The target is ferredoxin:thioredoxin reductase from Alkalispirochaeta, or possibly one domain of it.

Target sequence: MKKRSLEETRRFIEQAARHYGWVPVQDQEFHDQIARGLTENVNRYGYYLCPCRDGEGLRQEDRDIICPCRYAAPDIDDHGQCFCGLFLSPGKAREGSPVSQIPERRPQNY

Starting nanobody, numbered sequentially along the chain: EVQLVESGGGVVQPGGSLRLSCVASRIDLSYFRTAWYRQTPGNQRDWLATINPRGFTNYADSVKGRFTVSRDNAKNTVYLQMNSLRPEDTALYYCRDSSRPYWGQGTLVTVSS

This is the structural model for those sequences.
Amino acid sequence: MKKRSLEETRRFIEQAARHYGWVPVQDQEFHDQIARGLTENVNRYGYYLCPCRDGEGLRQEDRDIICPCRYAAPDIDDHGQCFCGLFLSPGKAREGSPVSQIPERRPQNY
Amino acid sequence: EVQLVESGGGVVQPGGSLRLSCVASRIDLSYFRTAWYRQTPGNQRDWLATINPRGFTNYADSVKGRFTVSRDNAKNTVYLQMNSLRPEDTALYYCRDSSRPYWGQGTLVTVSS
């Protein structure tokens, strides 16, 4: 299987954000943290498994937490950011406020 | 191969404290959620605490206020500070990073009077 680079992951993040009308988090160090976790996961599992949640390493079991996860849109609507903090609403991005801990929307009580 | 190694367990009196360590090799723990679990014989592993890449933490109700998870990125180590220990905290303690469904050997904590 073709190994994915960090740069390919950065491009994926930008493309996903553009597609949904979101803005990638502007803290570059944090952006790179999440991007590196995503890169390791796509190379291990074949999909961008969320590095902030426990996955099973099986695509069928992990479908709701493949980035962008099932919960990102409602979390961004409610809080201005997704759970991991990678994607922001345009309003939160303009504000420049740092990401915060938000409630876990996934049923597994994280 | 990625490896997480738990240490710091021991025998302690009720009300005592211990600090557990989870040291990783061939993975950077700052990129992934790391969680602590414990297990008693005949039972499933119980989740205790998490730290995510951003440094946000969360705790099970049974340990909230007594246990604190932290990470030292320079040492690639996640810690579990356990205070006000009780006999029911006696268990084998494990750490797990979010990218792998693997368990280490664990570190034994015994709280006895």
């Amino acid at each position: 299987m073709k190994k994915r680079s960090l740069e390919e992951t950065r491009r994926f993040i930008e493309q996903a954000a553009r597609h949904y009308g979101w803005v990638p988090v502007q803290d570059q160090e944090f952006h790179d943290q999440i991007a590196r976790g995503l890169t390791e996961n796509v190379n291990r599992y074949g999909y961008y498994l969320c590095p902030c949640r426990d996955g099973e390493g099986l695509r069928q079991e992990d479908r709701d937490i493949i980035c962008p996860c099932r919960y990102a849109a409602p979390d961004i609507d409610d809080h201005g950011q997704c759970f991991c903090g990678l994607f922001l609403s345009p309003g939160k991005a303009r504000e420049g406020s740092p990401v915060s801990q938000i409630p876990e929307r996934r049923p597994q009580n994280y | 191969e990625v490896q997480l190694v738990e240490s710091g367990g021991g025998v302690v009196q009720p009300g005592g404290s211990l600090r557990l360590s989870c040291v990783a090799s061939r993975i950077d723990l700052s990129y992934f959620r790391t969680a602590w679990y414990r297990q008693t014989p005949g039972n499933q592993r119980d989740w205790l605490a998490t730290i995510n890449p951003r440094g946000f933490t969360n705790y099970a109700d049974s340990v909230k206020g007594r246990f604190t998870v932290s990470r030292d990125n320079a040492k690639n180590t996640v810690y579990l500070q356990m205070n006000s220990l009780r006999p029911e905290d006696t268990a084998l303690y494990y750490c797990r990073d979010s990218s792998r469904p693997y368990w280490g050997q664990g570190t034994l904590v015994t709280v006895s009077s």

Every structure and outcome described here is a model's prediction, with no experimental measurement behind it.

Round 1: what does Tyr31→Ile/Asn52→Gln do to the starting nanobody? Tyr31, in CDR1, lies against the target's Gln33 and Arg36, while Asn52, in CDR2, has no lasting contact.

Result: The variant ranks far higher and becomes the parent, the design on which further mutations are made. Ile31 keeps both contacts and adds the target's Gly37 and Glu40, and Gln52 hydrogen bonds to the backbone of the target's Cys52. The binder's Asp28 also gains a salt bridge to the target's Arg36. A snugger fit at 31 and longer reach at 52 could both contribute.

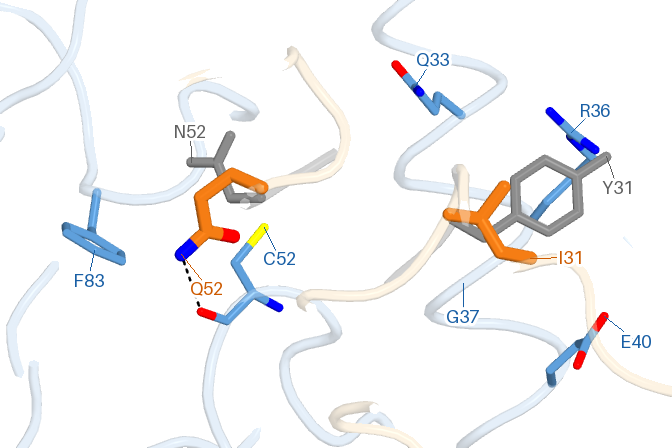
Tyr31→Ile/Asn52→Gln near the target's Gln33, Arg36 and Cys52, with old side chains gray, new ones orange and target residues blue. Dashes in these pictures mark polar contacts in a single prediction; a bond that most other predictions lack is treated as absent in the text.

Round 2: how does Phe32→Ile/Ser99→Met fare? Phe32 rests on the target's Gly37, Glu40 and Pro51. In CDR3, the backbone of Ser99 hydrogen bonds to the target's Arg44 and Tyr45.

Result: Computed binding goes down sharply. Ile32 reaches only Pro51, and Met99 leans on Tyr45 without either hydrogen bond. The ring at 32 may be needed to span helix and loop, though either mutation could be responsible.

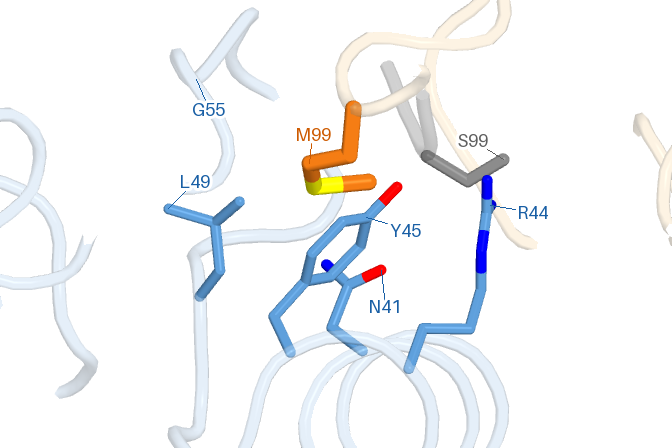
Ser99→Met beside the target's Asn41, Arg44 and Tyr45.

Round 3: what about Arg54→Tyr in CDR2? The arginine forms a salt bridge with the target's Asp27 and touches its Phe30 and Val99.

Result: This design scores below the parent. Tyr54 contacts the target's Phe30 and Cys84 and hydrogen bonds to its Phe83 backbone, but gives up the salt bridge. Lost charge pairing could explain the drop, as could an awkward fit for the rigid ring.

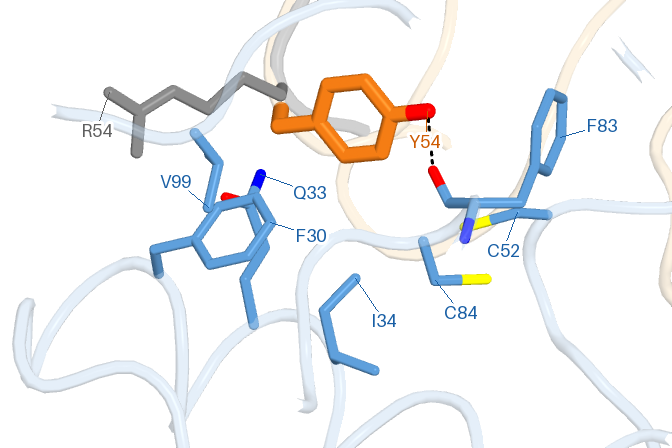
Arg54→Tyr among the target's Phe30, Phe83, Cys84 and Val99.

Round 4: what follows from Ser98→Val in CDR3? The serine hydrogen bonds to the backbone of the target's Pro51.

Result: The variant ranks far lower, and no reliable bound arrangement emerges. Valine has no hydroxyl and brings a branched side chain, so it plausibly removes a polar anchor while crowding the site.

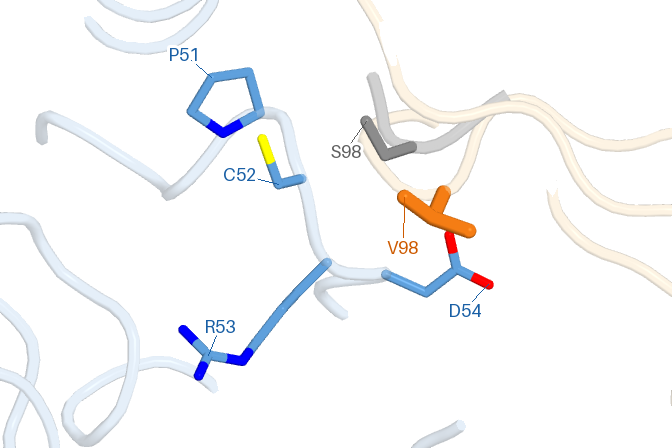
Ser98→Val laid onto the parent's pose, near the target's Pro51 and Cys52.

Round 5: how does Arg54→Trp/Arg100→Val compare? Arg54 contacts the target's Asp27, Phe30 and Val99, while Arg100, in CDR3, only grazes its Tyr45.

Result: The pair is predicted to weaken binding. Trp54 lies against the target's Phe30, Ile34, Cys52 and Cys84, and Val100 remains peripheral. The resemblance to round 3 suggests that a large ring at 54 is unhelpful, although the lost charges could matter too.

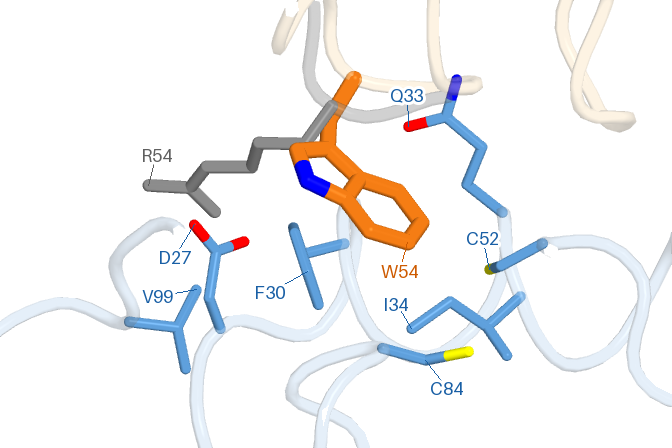
Arg54→Trp with the target's Phe30, Ile34, Cys52 and Cys84.

Round 6: what happens with Arg33→Asn/Ser98→Gly? Arg33, in CDR1, makes a backbone-to-backbone hydrogen bond with the target's Pro51, lies along its Cys52 and Arg53, and forms a salt bridge with its Asp54. Ser98 also bonds to that proline's backbone.

Result: Computed binding goes down. Asn33 keeps most contacts, with a hydrogen bond replacing the salt bridge, and Gly98 bonds to the target's Gly55 backbone instead. The binder's Gln52 loses its hold on the target's Cys52. Two shorter side chains may support this target loop less well.

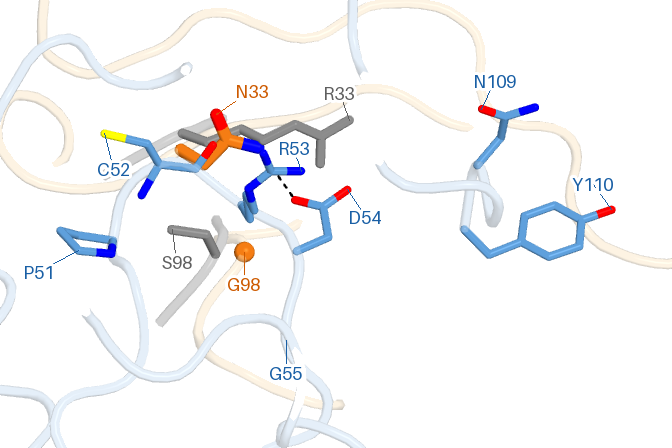
Arg33→Asn/Ser98→Gly along the target's loop from Pro51 to Gly55.

Round 7: where does Arg33→Met/Pro53→Ile lead? Arg33 runs along the target's loop from Pro51 to Asp54. Pro53, in CDR2, touches the target's Gln33, Ile34 and Cys52, and its backbone hydrogen bonds to that glutamine.

Result: The variant is expected to be a stronger binder and becomes the parent. Met33 preserves the backbone bond and covers the same stretch without a salt bridge. Ile53 loses its hydrogen bond but nestles among the target's Phe30, Gln33, Pro51 and Cys52, while the binder's Ser98 switches to the target's Asn41 and Tyr45. Better nonpolar packing probably outweighs the lost bonds, though neither mutation can claim the credit alone.

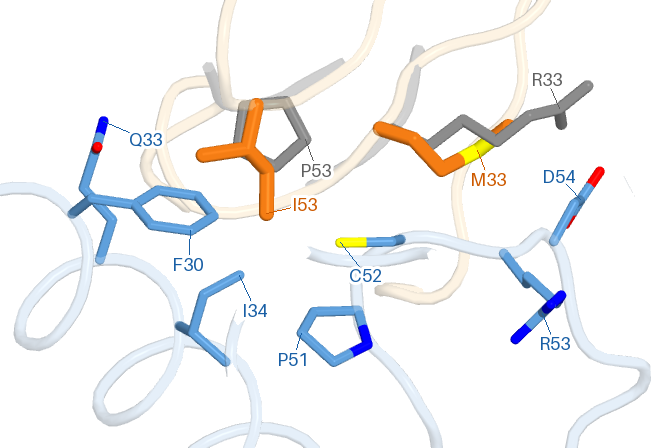
Arg33→Met/Pro53→Ile against the target's Phe30, Pro51, Cys52 and Asp54.

Round 8: what is the effect of Asp28→Tyr in CDR1? The aspartate forms a salt bridge with the target's Arg36.

Result: Computed binding is about the same, and the parent stays. Tyr28 finds no lasting partner, so the salt bridge seems dispensable, perhaps because water competes for both charges.

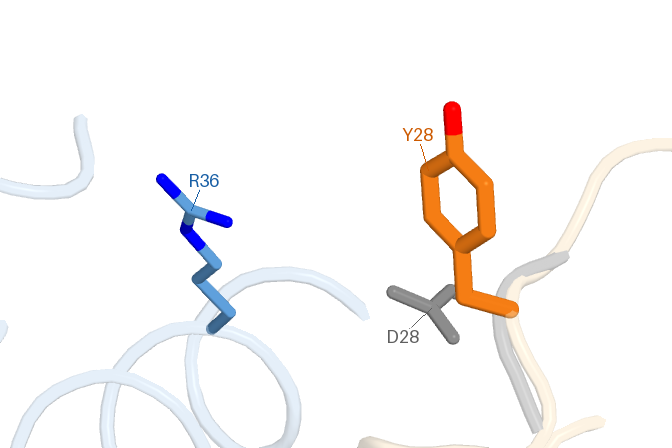
Asp28→Tyr beside the target's Arg36.

Round 9: how does Ile31→Glu fare? In this parent, the isoleucine sits on the target's Gln33, Arg36 and Gly37.

Result: The design scores far below the parent. Glu31 retains only the Arg36 contact, and the binder's Asp28 loses its salt bridge. Despite the nearby arginine, this helix surface appears to favor nonpolar packing, and the target's Glu40 may repel an acid.

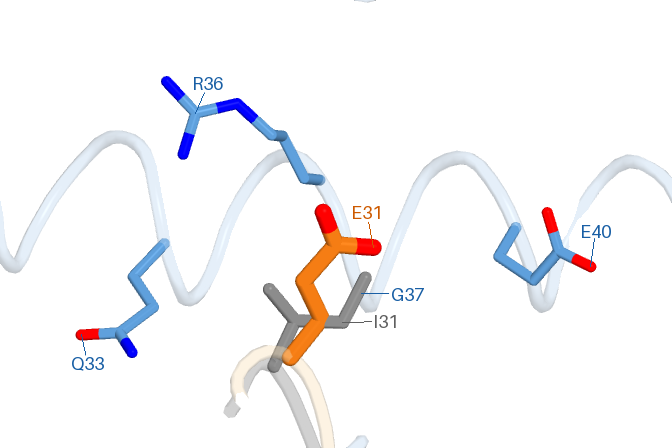
Ile31→Glu facing the target's Gln33, Arg36, Gly37 and Glu40.

Round 10: what comes of Met33→Arg/Ile53→Phe? Met33 follows the target's loop from Pro51 to Asp54, and Ile53 touches its Phe30, Gln33, Pro51 and Cys52.

Result: The variant ranks far lower, with no trustworthy placement on the target. Earlier parents accommodated Arg33, so suspicion falls on Phe53, whose ring may be too large for the site.

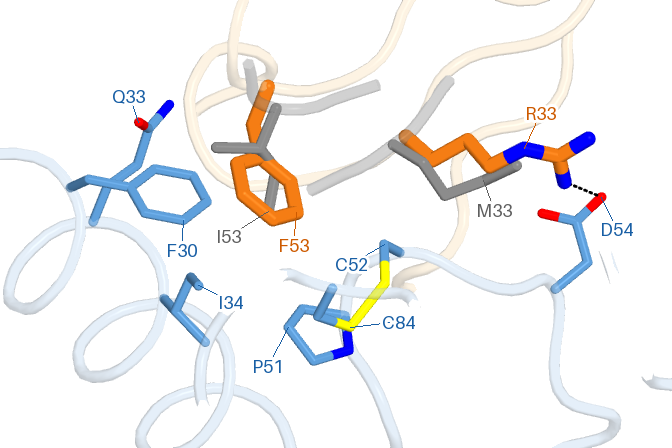
Met33→Arg/Ile53→Phe near the target's Phe30, Pro51, Cys52 and Asp54.

Round 11: what about Phe56→Met/Ser99→Phe? Phe56, in CDR2, rests on the target's Ser100 and Gln101, and the Ser99 backbone hydrogen bonds to the target's Arg44.

Result: Together they are predicted to weaken binding greatly. Met56 keeps both contacts, but Phe99 presses on Arg44 without the hydrogen bond, and the binder's Ser98 loses its bond to the target's Asn41. As in round 2, bulk at 99 may disturb CDR3, though both rounds include a second mutation.

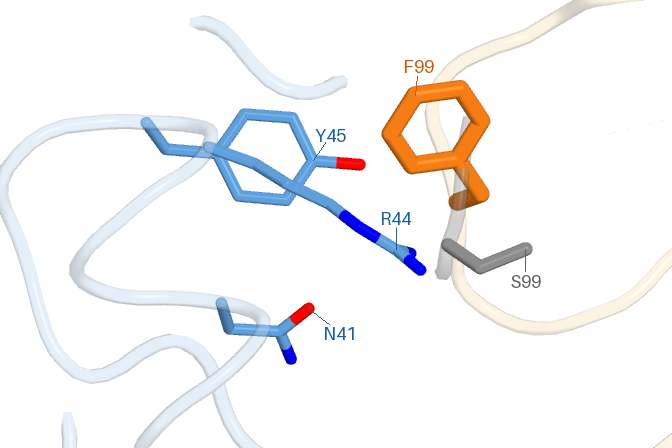
Ser99→Phe next to the target's Asn41, Arg44 and Tyr45.

Round 12: how does Met33→Arg/Asn58→Asp compare? Met33 lies along the target's Pro51 to Asp54, and Asn58, in CDR2, hydrogen bonds to its Gln101.

Result: This one is expected to be a weaker binder. Arg33 restores the salt bridge to the target's Asp54, but Asp58 hardly reaches Gln101, and Ser98 again lets go of the target's Asn41. Either mutation may be costly, and the salt bridge is evidently too little to compensate.

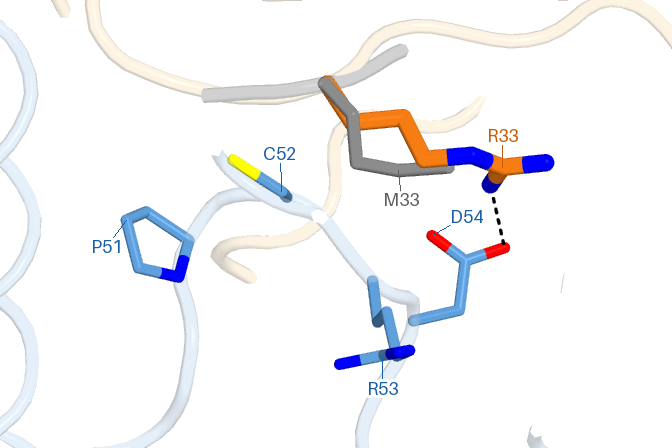
Met33→Arg beside the target's Cys52, Arg53 and Asp54.

Round 13: what does Phe56→Tyr/Arg96→Lys do? Phe56 contacts the target's Ser100 and Gln101. Arg96, in CDR3, forms salt bridges with the target's Asp54 and Glu56 and hydrogen bonds to its Gly55 backbone.

Result: The variant ranks about level with the parent, which is kept. Tyr56 adds a hydrogen bond to the target's Val99 backbone, and Lys96 holds Asp54 and Gly55 but misses Glu56. Both swaps seem to preserve the essential chemistry.

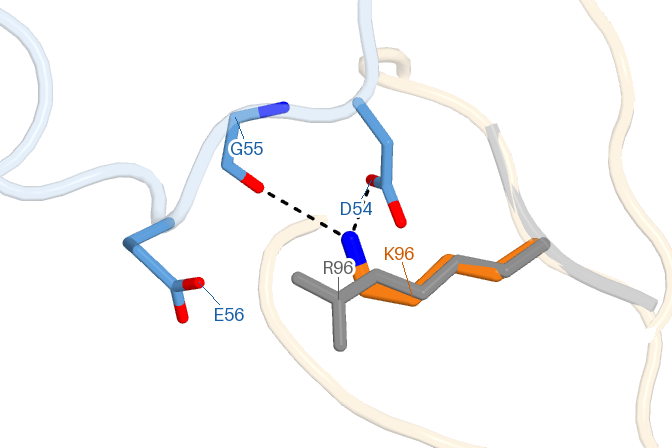
Arg96→Lys facing the target's Asp54, Gly55 and Glu56.

Round 14: what happens with Arg96→Ser? The arginine engages the target's Asp54, Gly55 and Glu56.

Result: Computed binding goes down. Ser96 only brushes Asp54, and the salt bridges and hydrogen bond disappear. Taken with the lysine variant, this suggests the acidic loop needs a long, positively charged partner.

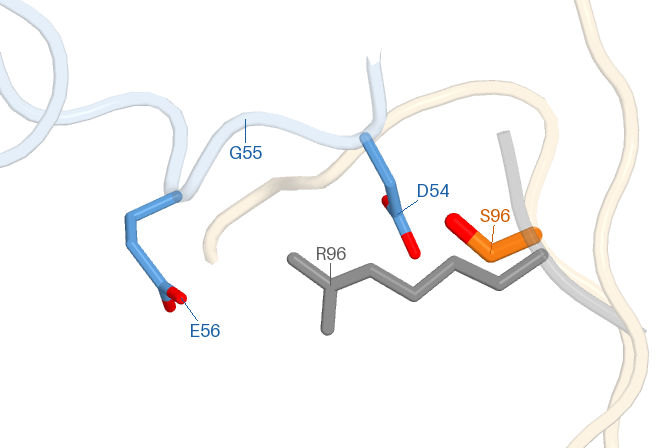
Arg96→Ser opposite the target's Asp54, Gly55 and Glu56.

Round 15: how does Arg54→Ala fare? In this parent, the arginine touches the target's Phe30 and Val99 and no longer pairs with its Asp27.

Result: The variant scores above the parent and replaces it. Ala54 contacts only Phe30, while the neighboring Ile53 gains the target's Ile34. Removing a long side chain with no charge partner may let CDR2 settle closer. That would also fit the poorer showing of tyrosine and tryptophan here.

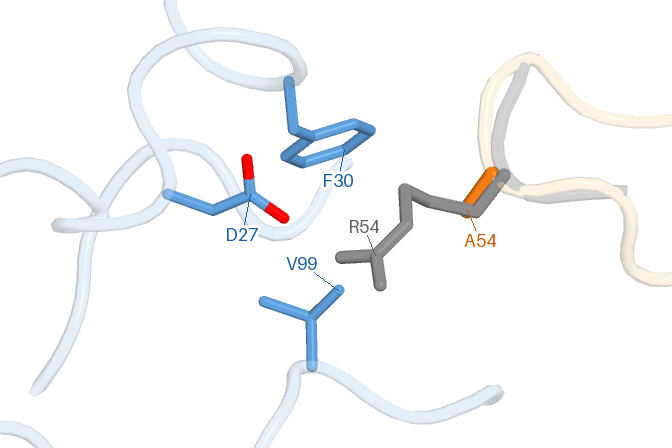
Arg54→Ala near the target's Asp27, Phe30 and Val99.

Round 16: what follows from Met33→His/Asp97→His? Met33 covers the target's Pro51 to Asp54, while Asp97, in CDR3, scarcely contacts that aspartate.

Result: The design ranks far lower. His33 adds hydrogen bonds to the target's Cys52 backbone and Asp54, and His97 stays marginal. However, the binder's Gln52 loses its hydrogen bond and Arg96 its salt bridge, so the new bonds may come at the expense of more useful ones.

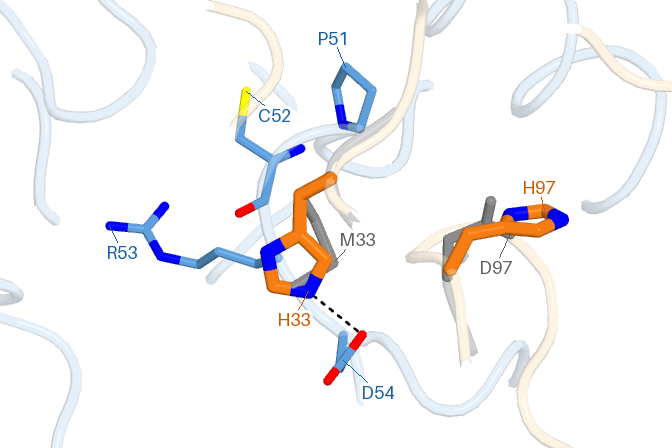
Met33→His/Asp97→His by the target's Pro51, Cys52 and Asp54.

Round 17: what is the effect of Arg96→Leu/Ser98→Ala? Arg96 holds the target's Asp54 and Gly55. Ser98 hydrogen bonds to the target's Asn41 and, through its backbone, Tyr45, and also touches Leu49.

Result: The pair is predicted to weaken binding. Leu96 hardly meets Asp54, and Ala98 simply rests on the target's Pro51. Nonpolar side chains cannot replace these polar links, which probably explains the decline.

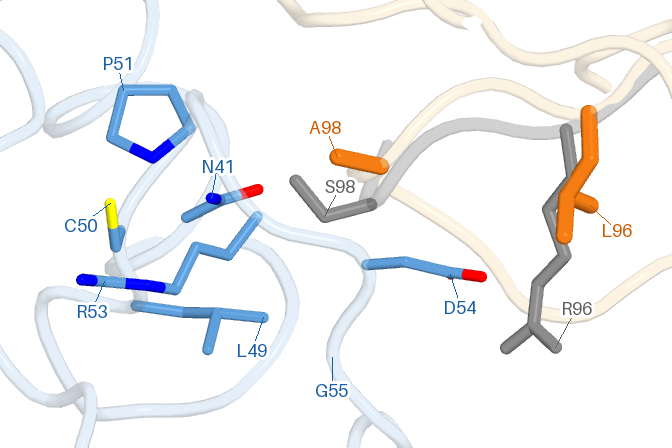
Arg96→Leu/Ser98→Ala near the target's Asn41, Pro51 and Asp54.

Round 18: what about Ser30→Asn/Arg96→Ile? The backbone of Ser30, in CDR1, hydrogen bonds to the target's Gln33, and Arg96 pairs with its Asp54 and bonds to its Gly55.

Result: It scores below the parent. Asn30 preserves the backbone bond, whereas Ile96 touches Asp54 without any polar interaction. The missing charge is the likelier cause, in line with serine and leucine at 96.

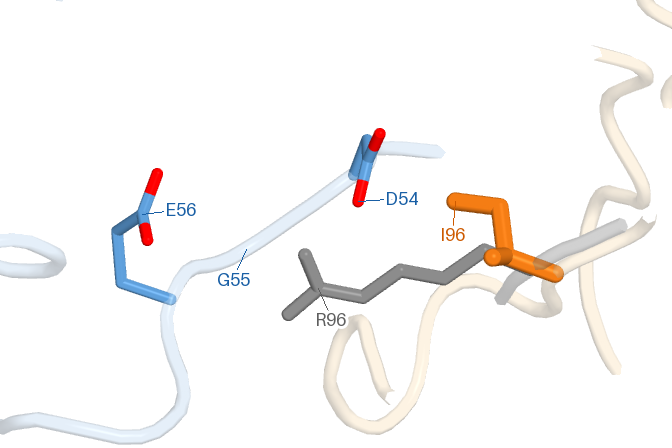
Arg96→Ile with the target's Asp54, Gly55 and Glu56.

Round 19: how does Ser30→Gln/Ala54→Phe compare? Ser30 bonds through its backbone to the target's Gln33, and Ala54 touches its Phe30.

Result: Computed binding goes down steeply. Gln30 keeps the bond. Phe54 reaches the target's Phe30 and Cys84, but the binder's Ile53 loses contact with that phenylalanine. The ring may displace its neighbor, although a contribution from Gln30 cannot be excluded.

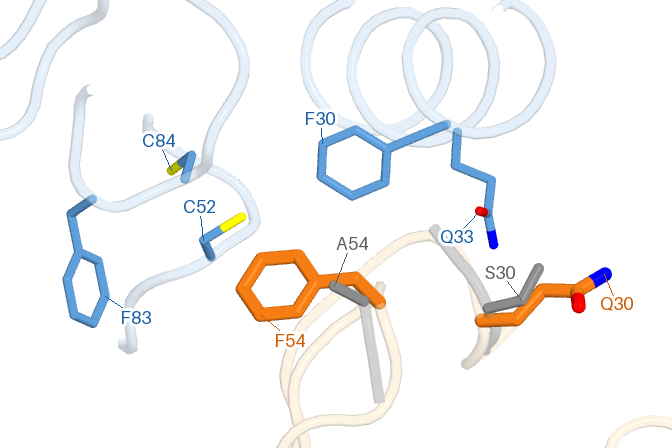
Ser30→Gln/Ala54→Phe near the target's Phe30, Gln33 and Cys84.

The best design is the one from round 15, carrying Tyr31→Ile/Arg33→Met/Asn52→Gln/Pro53→Ile/Arg54→Ala. It ranks far higher than the starting nanobody, and its interface is predicted with confidence.

Final sequence: EVQLVESGGGVVQPGGSLRLSCVASRIDLSIFMTAWYRQTPGNQRDWLATIQIAGFTNYADSVKGRFTVSRDNAKNTVYLQMNSLRPEDTALYYCRDSSRPYWGQGTLVTVSS

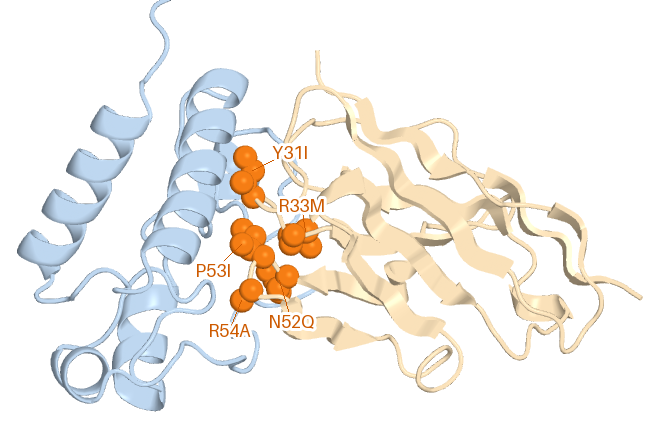
The whole final complex, with the target pale blue, the binder pale orange and side chains that differ from the start as orange spheres.

The predictions favor a binder that fits closely against the target's helix from Phe30 to Tyr45 and its loop from Pro51 to Gly55. On the binder, that means a compact nonpolar Ile31 and an aromatic Phe32 on the helix, Met33 along the loop, and Ile53 between the two, with Gln52 reaching the loop's backbone. Several of these were changed only in pairs, so their individual worth is uncertain. Position 54 does best small, while 56 appears to accept phenylalanine or tyrosine.

The favored polar anchors are in CDR3: arginine or lysine at 96 facing the target's Asp54, and a small hydrogen-bonding serine at 98. The binder's salt bridges from 28 and 33 seem expendable. The predictions argue against glutamate at 31, valine at 98, uncharged residues at 96 and aromatic rings at 54, and more tentatively against a ring at 53 or bulk at 99.